Student: A proline flanked by tyrosine and isoleucine marks this site on a bacterial conserved domain protein. The binder is a nanobody, numbered sequentially along its chain.

Target: MQLRYPIDLTIEEYNEQKAWEHAELDHCPFHPEGGCDLARHGTYPRKFPEYCLVPRWYCPSAHKTISLLPDFLASRFPEL

Starting nanobody: QVQLQESGGGLVQAGGSLRLSCAASERADSIESVGWFRQAPGREREFLAQITFDLGILYYAESVKDRTTISRDNAKNTVYLEMNNLNADDTGIYFCAANENDRIIRGDNYDYWGQGTQVTVSS

Tutor: Every structure and binding effect here is computed, not measured. Substitutions are in the binder, and the contacts they make are with target residues.

Student: Gly56 in CDR2 shares a backbone hydrogen bond with target Asp26. Ile104 in CDR3 packs against target Tyr5, Pro6 and Ile7, with backbone bonds to Pro6 and Asp8. How do Gly56 to Val and Ile104 to Asn affect complex formation?

Tutor: It is predicted to be strongly disfavoured, with no reliable pose. Polar Asn may suit that nonpolar patch poorly, though Val could contribute.

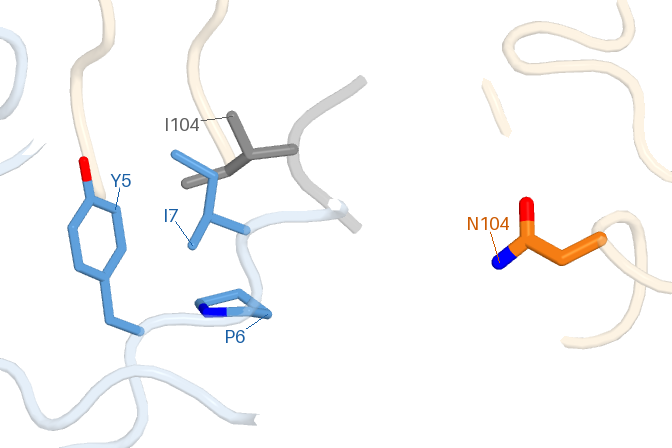
Ile104 to Asn, overlaid on the earlier pose by target Tyr5, Pro6 and Ile7, with the old side chain gray, the new orange and the target blue. In every panel, a dashed line is a polar contact in that particular model; the text follows the consensus of the predictions, so the two can differ.

Student: Arg106 in CDR3 hydrogen-bonds to target Gln17. Do Ile104 to Leu and Arg106 to Tyr make a stronger candidate?

Tutor: Much weaker, it seems, and the pose is uncertain. Leu stays hydrophobic but branches differently, so shape may matter.

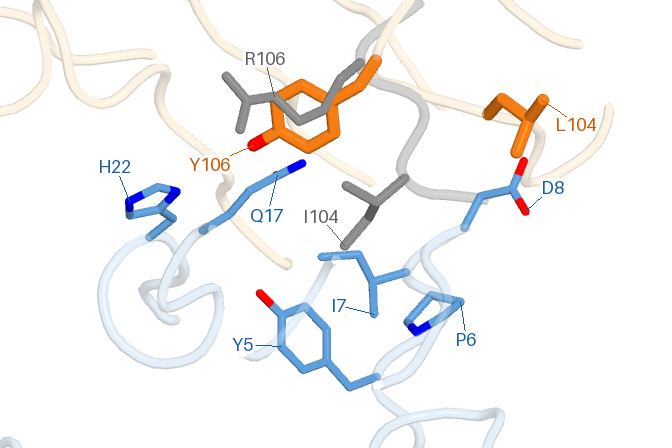
Ile104 to Leu and Arg106 to Tyr, overlaid on the earlier pose near target Pro6, Ile7 and Gln17.

Student: Is Gly56 to Phe with Ile104 to Phe harmful or helpful?

Tutor: Very harmful, apparently. No convincing complex emerges; either ring might crowd a backbone pairing.

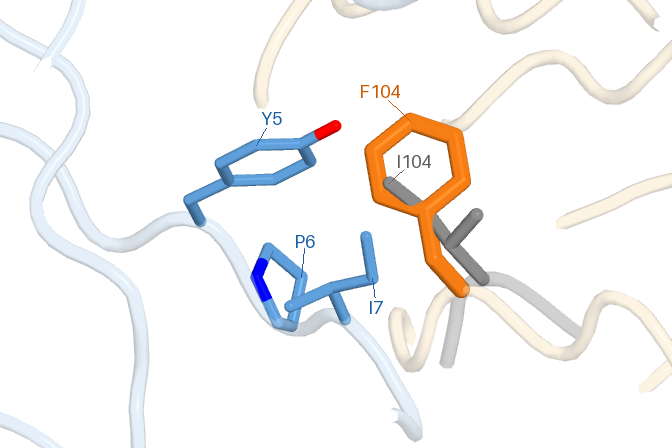
Ile104 to Phe beside target Tyr5, Pro6 and Ile7.

Student: Tyr59 in CDR2 rests against target Tyr5, Ile7 and His22. Does Tyr59 to Trp with Ile104 to Val outperform the start?

Tutor: It is predicted to underperform badly, without a dependable pose. Trp may overfill its space while Val underfills its own.

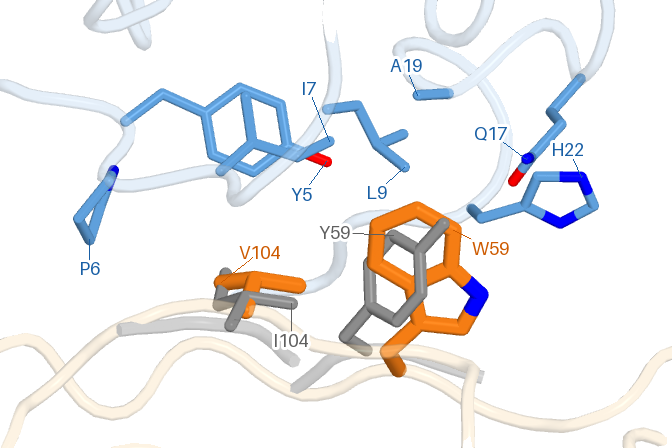
Tyr59 to Trp and Ile104 to Val near target Tyr5, Ile7 and His22.

Student: Thr52 in CDR2 and Gly107 in CDR3 make no steady contact. Do Thr52 to Val and Gly107 to Asn compromise binding?

Tutor: No, they bring a large predicted improvement, and this becomes the current lead. Neither contacts the target steadily, but binder Leu55 now meets Pro6, and binder Lys65 bonds to the Glu21 backbone. Perhaps the loops settle differently.

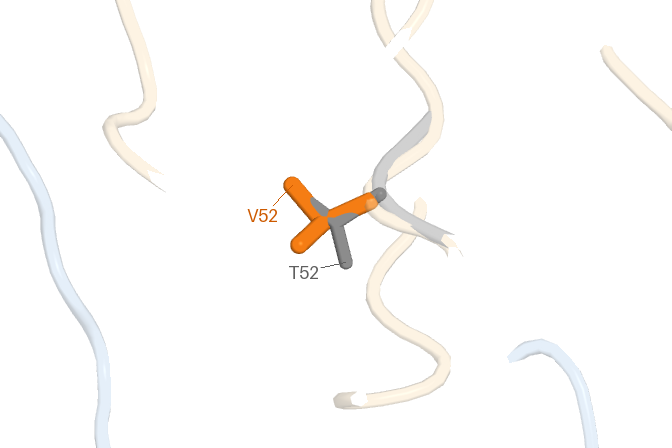
Thr52 to Val, with no target residue close enough to draw.

Student: Do Gly56 to Leu and Arg106 to Gly, at the contacts with target Asp26 and Gln17, loosen this lead's hold?

Tutor: Yes, the modelled hold drops sharply, leaving no clear pose. Leu offers the acidic Asp26 no polar partner, and Gly might slacken CDR3.

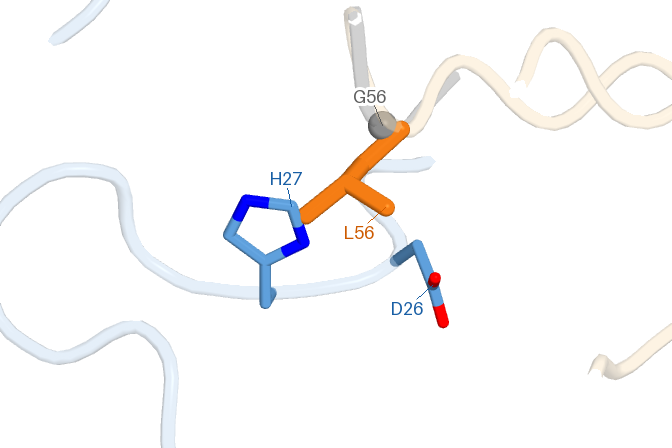
Gly56 to Leu, overlaid on the earlier pose beside target Asp26 and His27.

Student: Ile57 in CDR2 touches target Leu68; Tyr59 now also touches Ala23 and hydrogen-bonds to His22. What about complex formation with Ile57 to Pro and Tyr59 to Arg?

Tutor: It is expected to be heavily disfavoured, and the placement is unreliable. Pro could distort the paired strand, while Arg gives up aromatic packing.

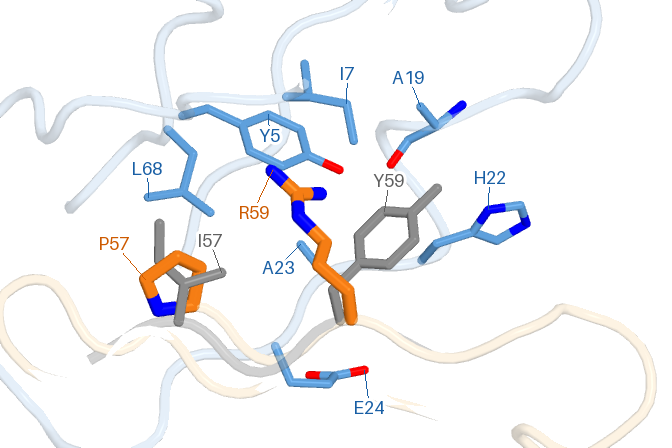
Ile57 to Pro and Tyr59 to Arg, overlaid on the earlier pose near target Tyr5, His22 and Leu68.

Student: Leu55 in CDR2 leans on target Pro6, while Arg103 in CDR3 grazes Pro6 and Asp8. Stronger or weaker with Leu55 to Ile and Arg103 to Gly?

Tutor: Far weaker, it seems, with no settled pose. Ile might fit Pro6 less well, or Gly might loosen the backbone beside binder Ile104.

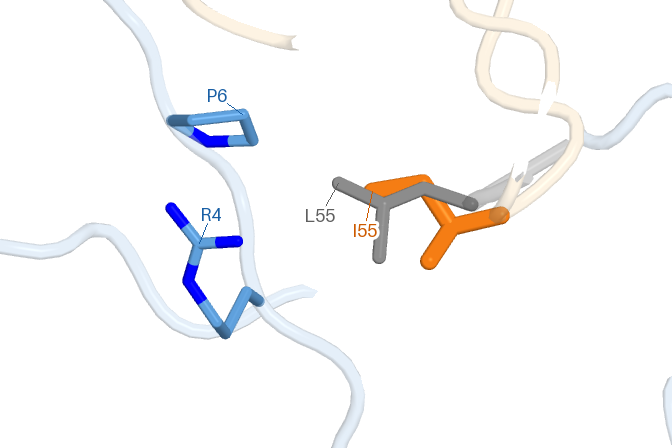
Leu55 to Ile, overlaid on the earlier pose near target Arg4 and Pro6.

Student: Leu58 in CDR2 pairs with the target's Glu24 backbone and packs along Glu24, Leu25 and Asp26. Ile105 in CDR3 brushes Asp8. Do Leu58 to Met and Ile105 to Phe help or harm?

Tutor: They apparently do considerable harm. Phe packs against Asp8, but Met misses Leu25. Binder Tyr59 loses its His22 bond and Ala23 contact, and Lys65 its Glu21 bond, suggesting a poorer seat along that stretch.

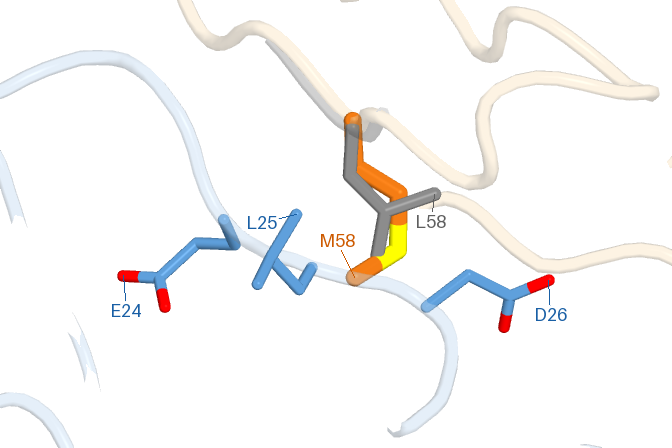
Leu58 to Met beside target Glu24, Leu25 and Asp26.

Student: Does Ile105 to Gly with Arg106 to Leu, by target Asp8 and Gln17, outperform the current lead?

Tutor: No, they are predicted to perform alike, so the lead stays. Gly makes no steady contact and Leu only skims Gln17. Binder Asp102 gains Pro6, while Tyr59 loses its His22 bond. Both replaced side chains look dispensable.

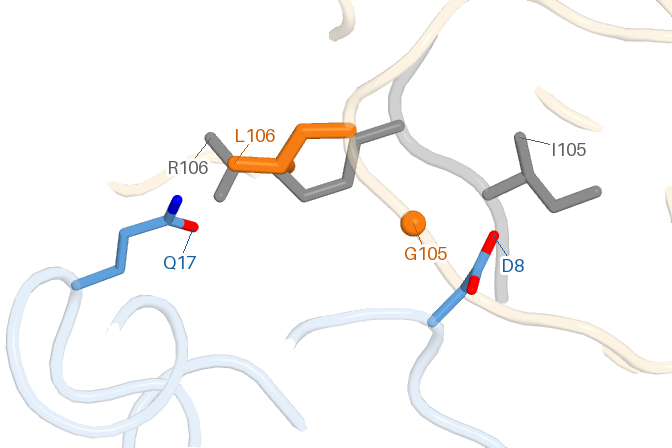
Ile105 to Gly and Arg106 to Leu near target Asp8 and Gln17.

Student: Do Leu55 to Lys and Leu58 to Ile, on target Pro6 and the Glu24 strand, compromise binding?

Tutor: Yes, severely, in the prediction. Lys touches Leu3 instead of Pro6, and Ile misses Leu25. Binder Ile51 gains Asp26, but Ile104 loses its Asp8 backbone bond, and the Ala23 contact and Glu21 backbone bond go too. The leucines may help seat both loops.

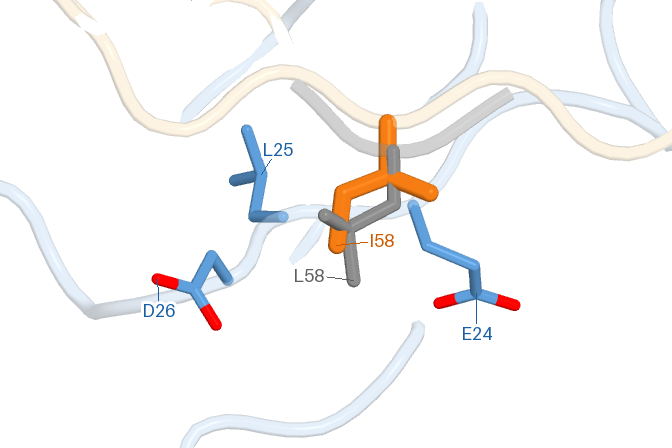
Leu58 to Ile beside target Glu24, Leu25 and Asp26.

Student: Do Ile57 to Asp, against target Leu68, and Arg103 to Tyr, near Asp8, reduce the hold?

Tutor: Yes, the expected hold is greatly reduced, with no trustworthy pose. Charge against Leu68 is probably costly, and Tyr removes a positive charge near Asp8.

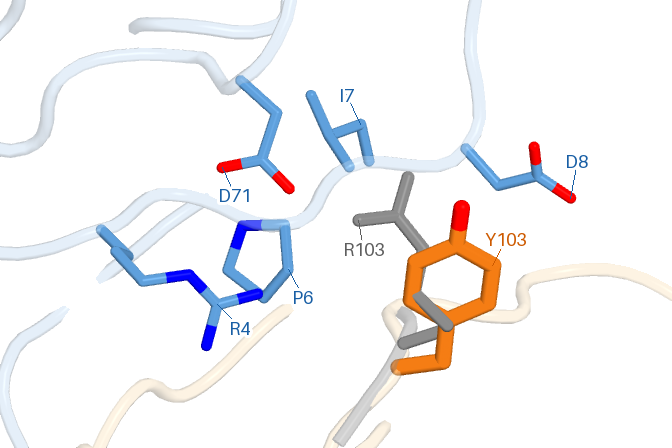
Arg103 to Tyr, overlaid on the earlier pose near target Pro6, Asp8 and Asp71.

Student: How does complex formation fare with Gly56 to Lys and Arg103 to His, by target Asp26 and Asp8?

Tutor: It is predicted to be much less favourable, and the pose is unresolved. His is shorter and mostly neutral, perhaps a poor substitute near acids; the effect of Lys cannot be separated.

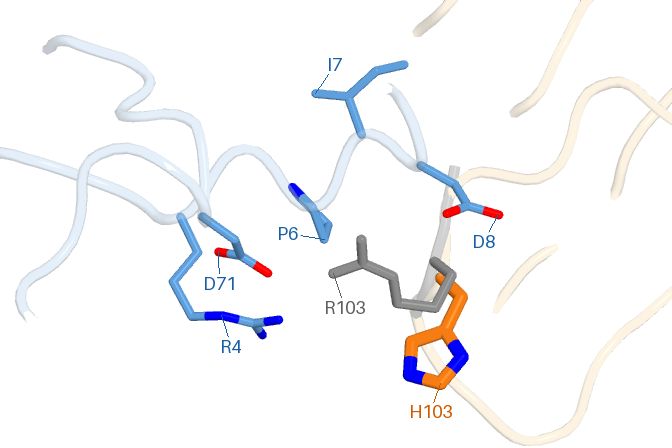
Arg103 to His, overlaid on the earlier pose near target Pro6, Asp8 and Asp71.

Student: Glu32 in CDR1 has no steady contact. Stronger or weaker with Glu32 to Lys, plus Arg106 to Pro at target Gln17?

Tutor: Neither; it seems equivalent, and is not kept. Lys makes no steady contact, while Pro packs against Ile7 and Leu9, possibly offsetting the lost hydrogen bond.

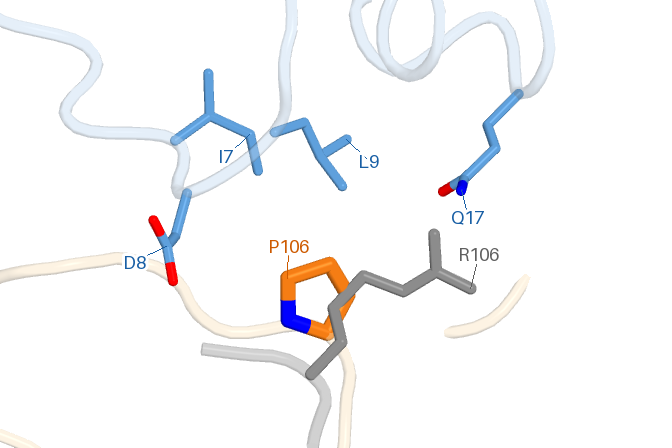
Arg106 to Pro near target Ile7, Leu9 and Gln17.

Student: Is Gly56 to Arg with Arg106 to Asn, again by target Asp26 and Gln17, harmful or helpful?

Tutor: Helpful, apparently, and this becomes the current lead. Arg keeps the Asp26 backbone bond, lies against His27 and hydrogen-bonds to the Pro32 backbone. Asn still bonds to Gln17, though binder Glu62 loses its His22 bond. Arg's reach may explain the gain, but it is not tested alone.

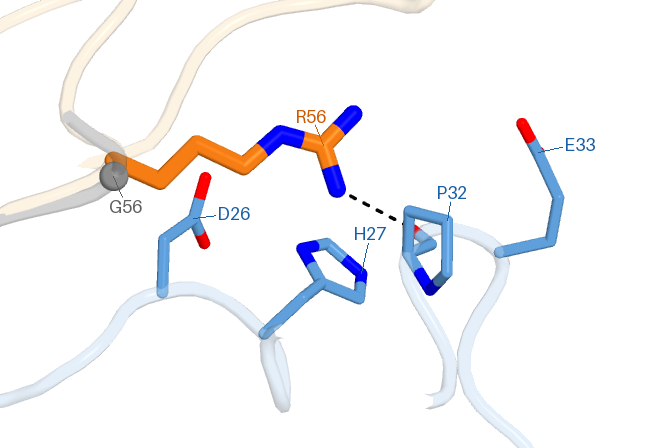
Gly56 to Arg near target Asp26, His27 and Pro32.

Student: Arg103 now forms a salt bridge with target Asp8, and Ile104 still covers Tyr5, Pro6 and Ile7. Does Arg103 to Ala with Ile104 to Val outperform this lead?

Tutor: No, it is predicted to fall far short. Val keeps Ile's contacts, but Ala hardly reaches Pro6 and Asp8, the pose shifts, and binder Tyr59 leaves Tyr5. Losing the salt bridge plausibly contributes.

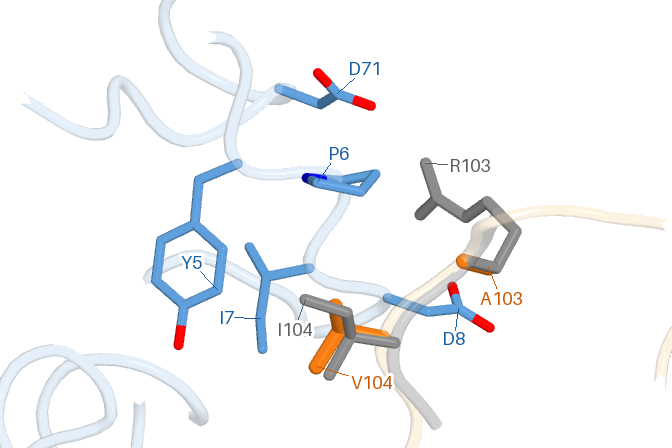
Arg103 to Ala and Ile104 to Val near target Tyr5, Pro6, Ile7 and Asp8.

Student: Does Arg56 to His, at target Asp26, His27 and Pro32, compromise binding when paired with Ile104 to Val on the Pro6 patch?

Tutor: Yes, predicted binding is weaker. His keeps the Asp26 backbone bond, packs against Asp26 and His27 and bonds to His27, but misses Pro32. Val retains the same partners. Shorter reach at either position could be responsible.

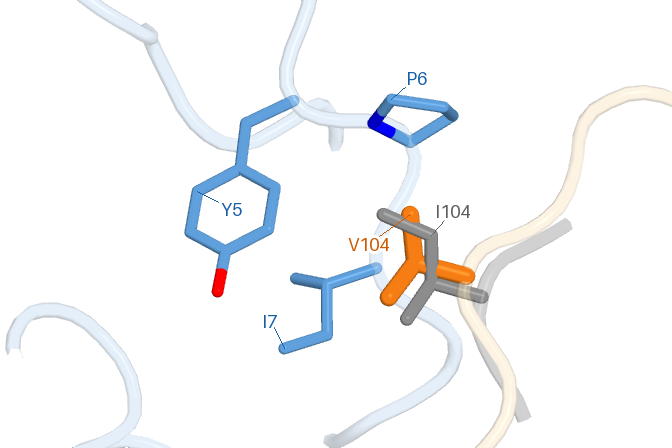
Ile104 to Val beside target Tyr5, Pro6 and Ile7.

Student: Which design is best overall?

Tutor: The one carrying Thr52 to Val, Gly56 to Arg, Arg106 to Asn and Gly107 to Asn. Its modelled interface is confident, and it is predicted to bind far better than the start.

Final nanobody: QVQLQESGGGLVQAGGSLRLSCAASERADSIESVGWFRQAPGREREFLAQIVFDLRILYYAESVKDRTTISRDNAKNTVYLEMNNLNADDTGIYFCAANENDRIINNDNYDYWGQGTQVTVSS

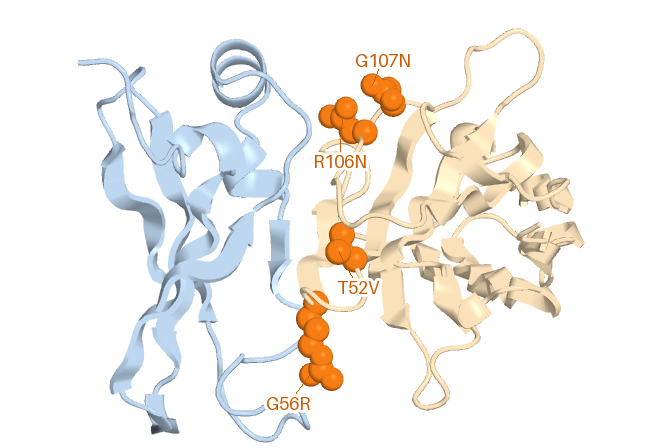
The final complex, target pale blue and binder pale orange, with side chains that differ from the start as orange spheres.

Student: What does this target want from a binder?

Tutor: The predictions favour backbone pairing along two stretches: binder positions 56, 58 and 60 with target Asp26, Glu24 and His22, and position 104 with Pro6 and Asp8. They favour hydrophobic binder side chains around these: Ile104 on Tyr5, Pro6 and Ile7, Leu55 on Pro6, Ile57 on Leu68, Leu58 along Glu24, and aromatic Tyr59 between Tyr5 and His22. At the edges, binder Arg56 reaches the Pro32 backbone, Arg103 pairs with Asp8, and Asp102 with Arg4. Binder Val52 and Asn107 appear to help indirectly, while 106 accepts varied side chains.

The predictions argue against polar or reshaped replacements at those hydrophobic positions, hydrophobic side chains at 56, and giving up Arg103. Because all substitutions come in pairs, each individual preference remains an inference.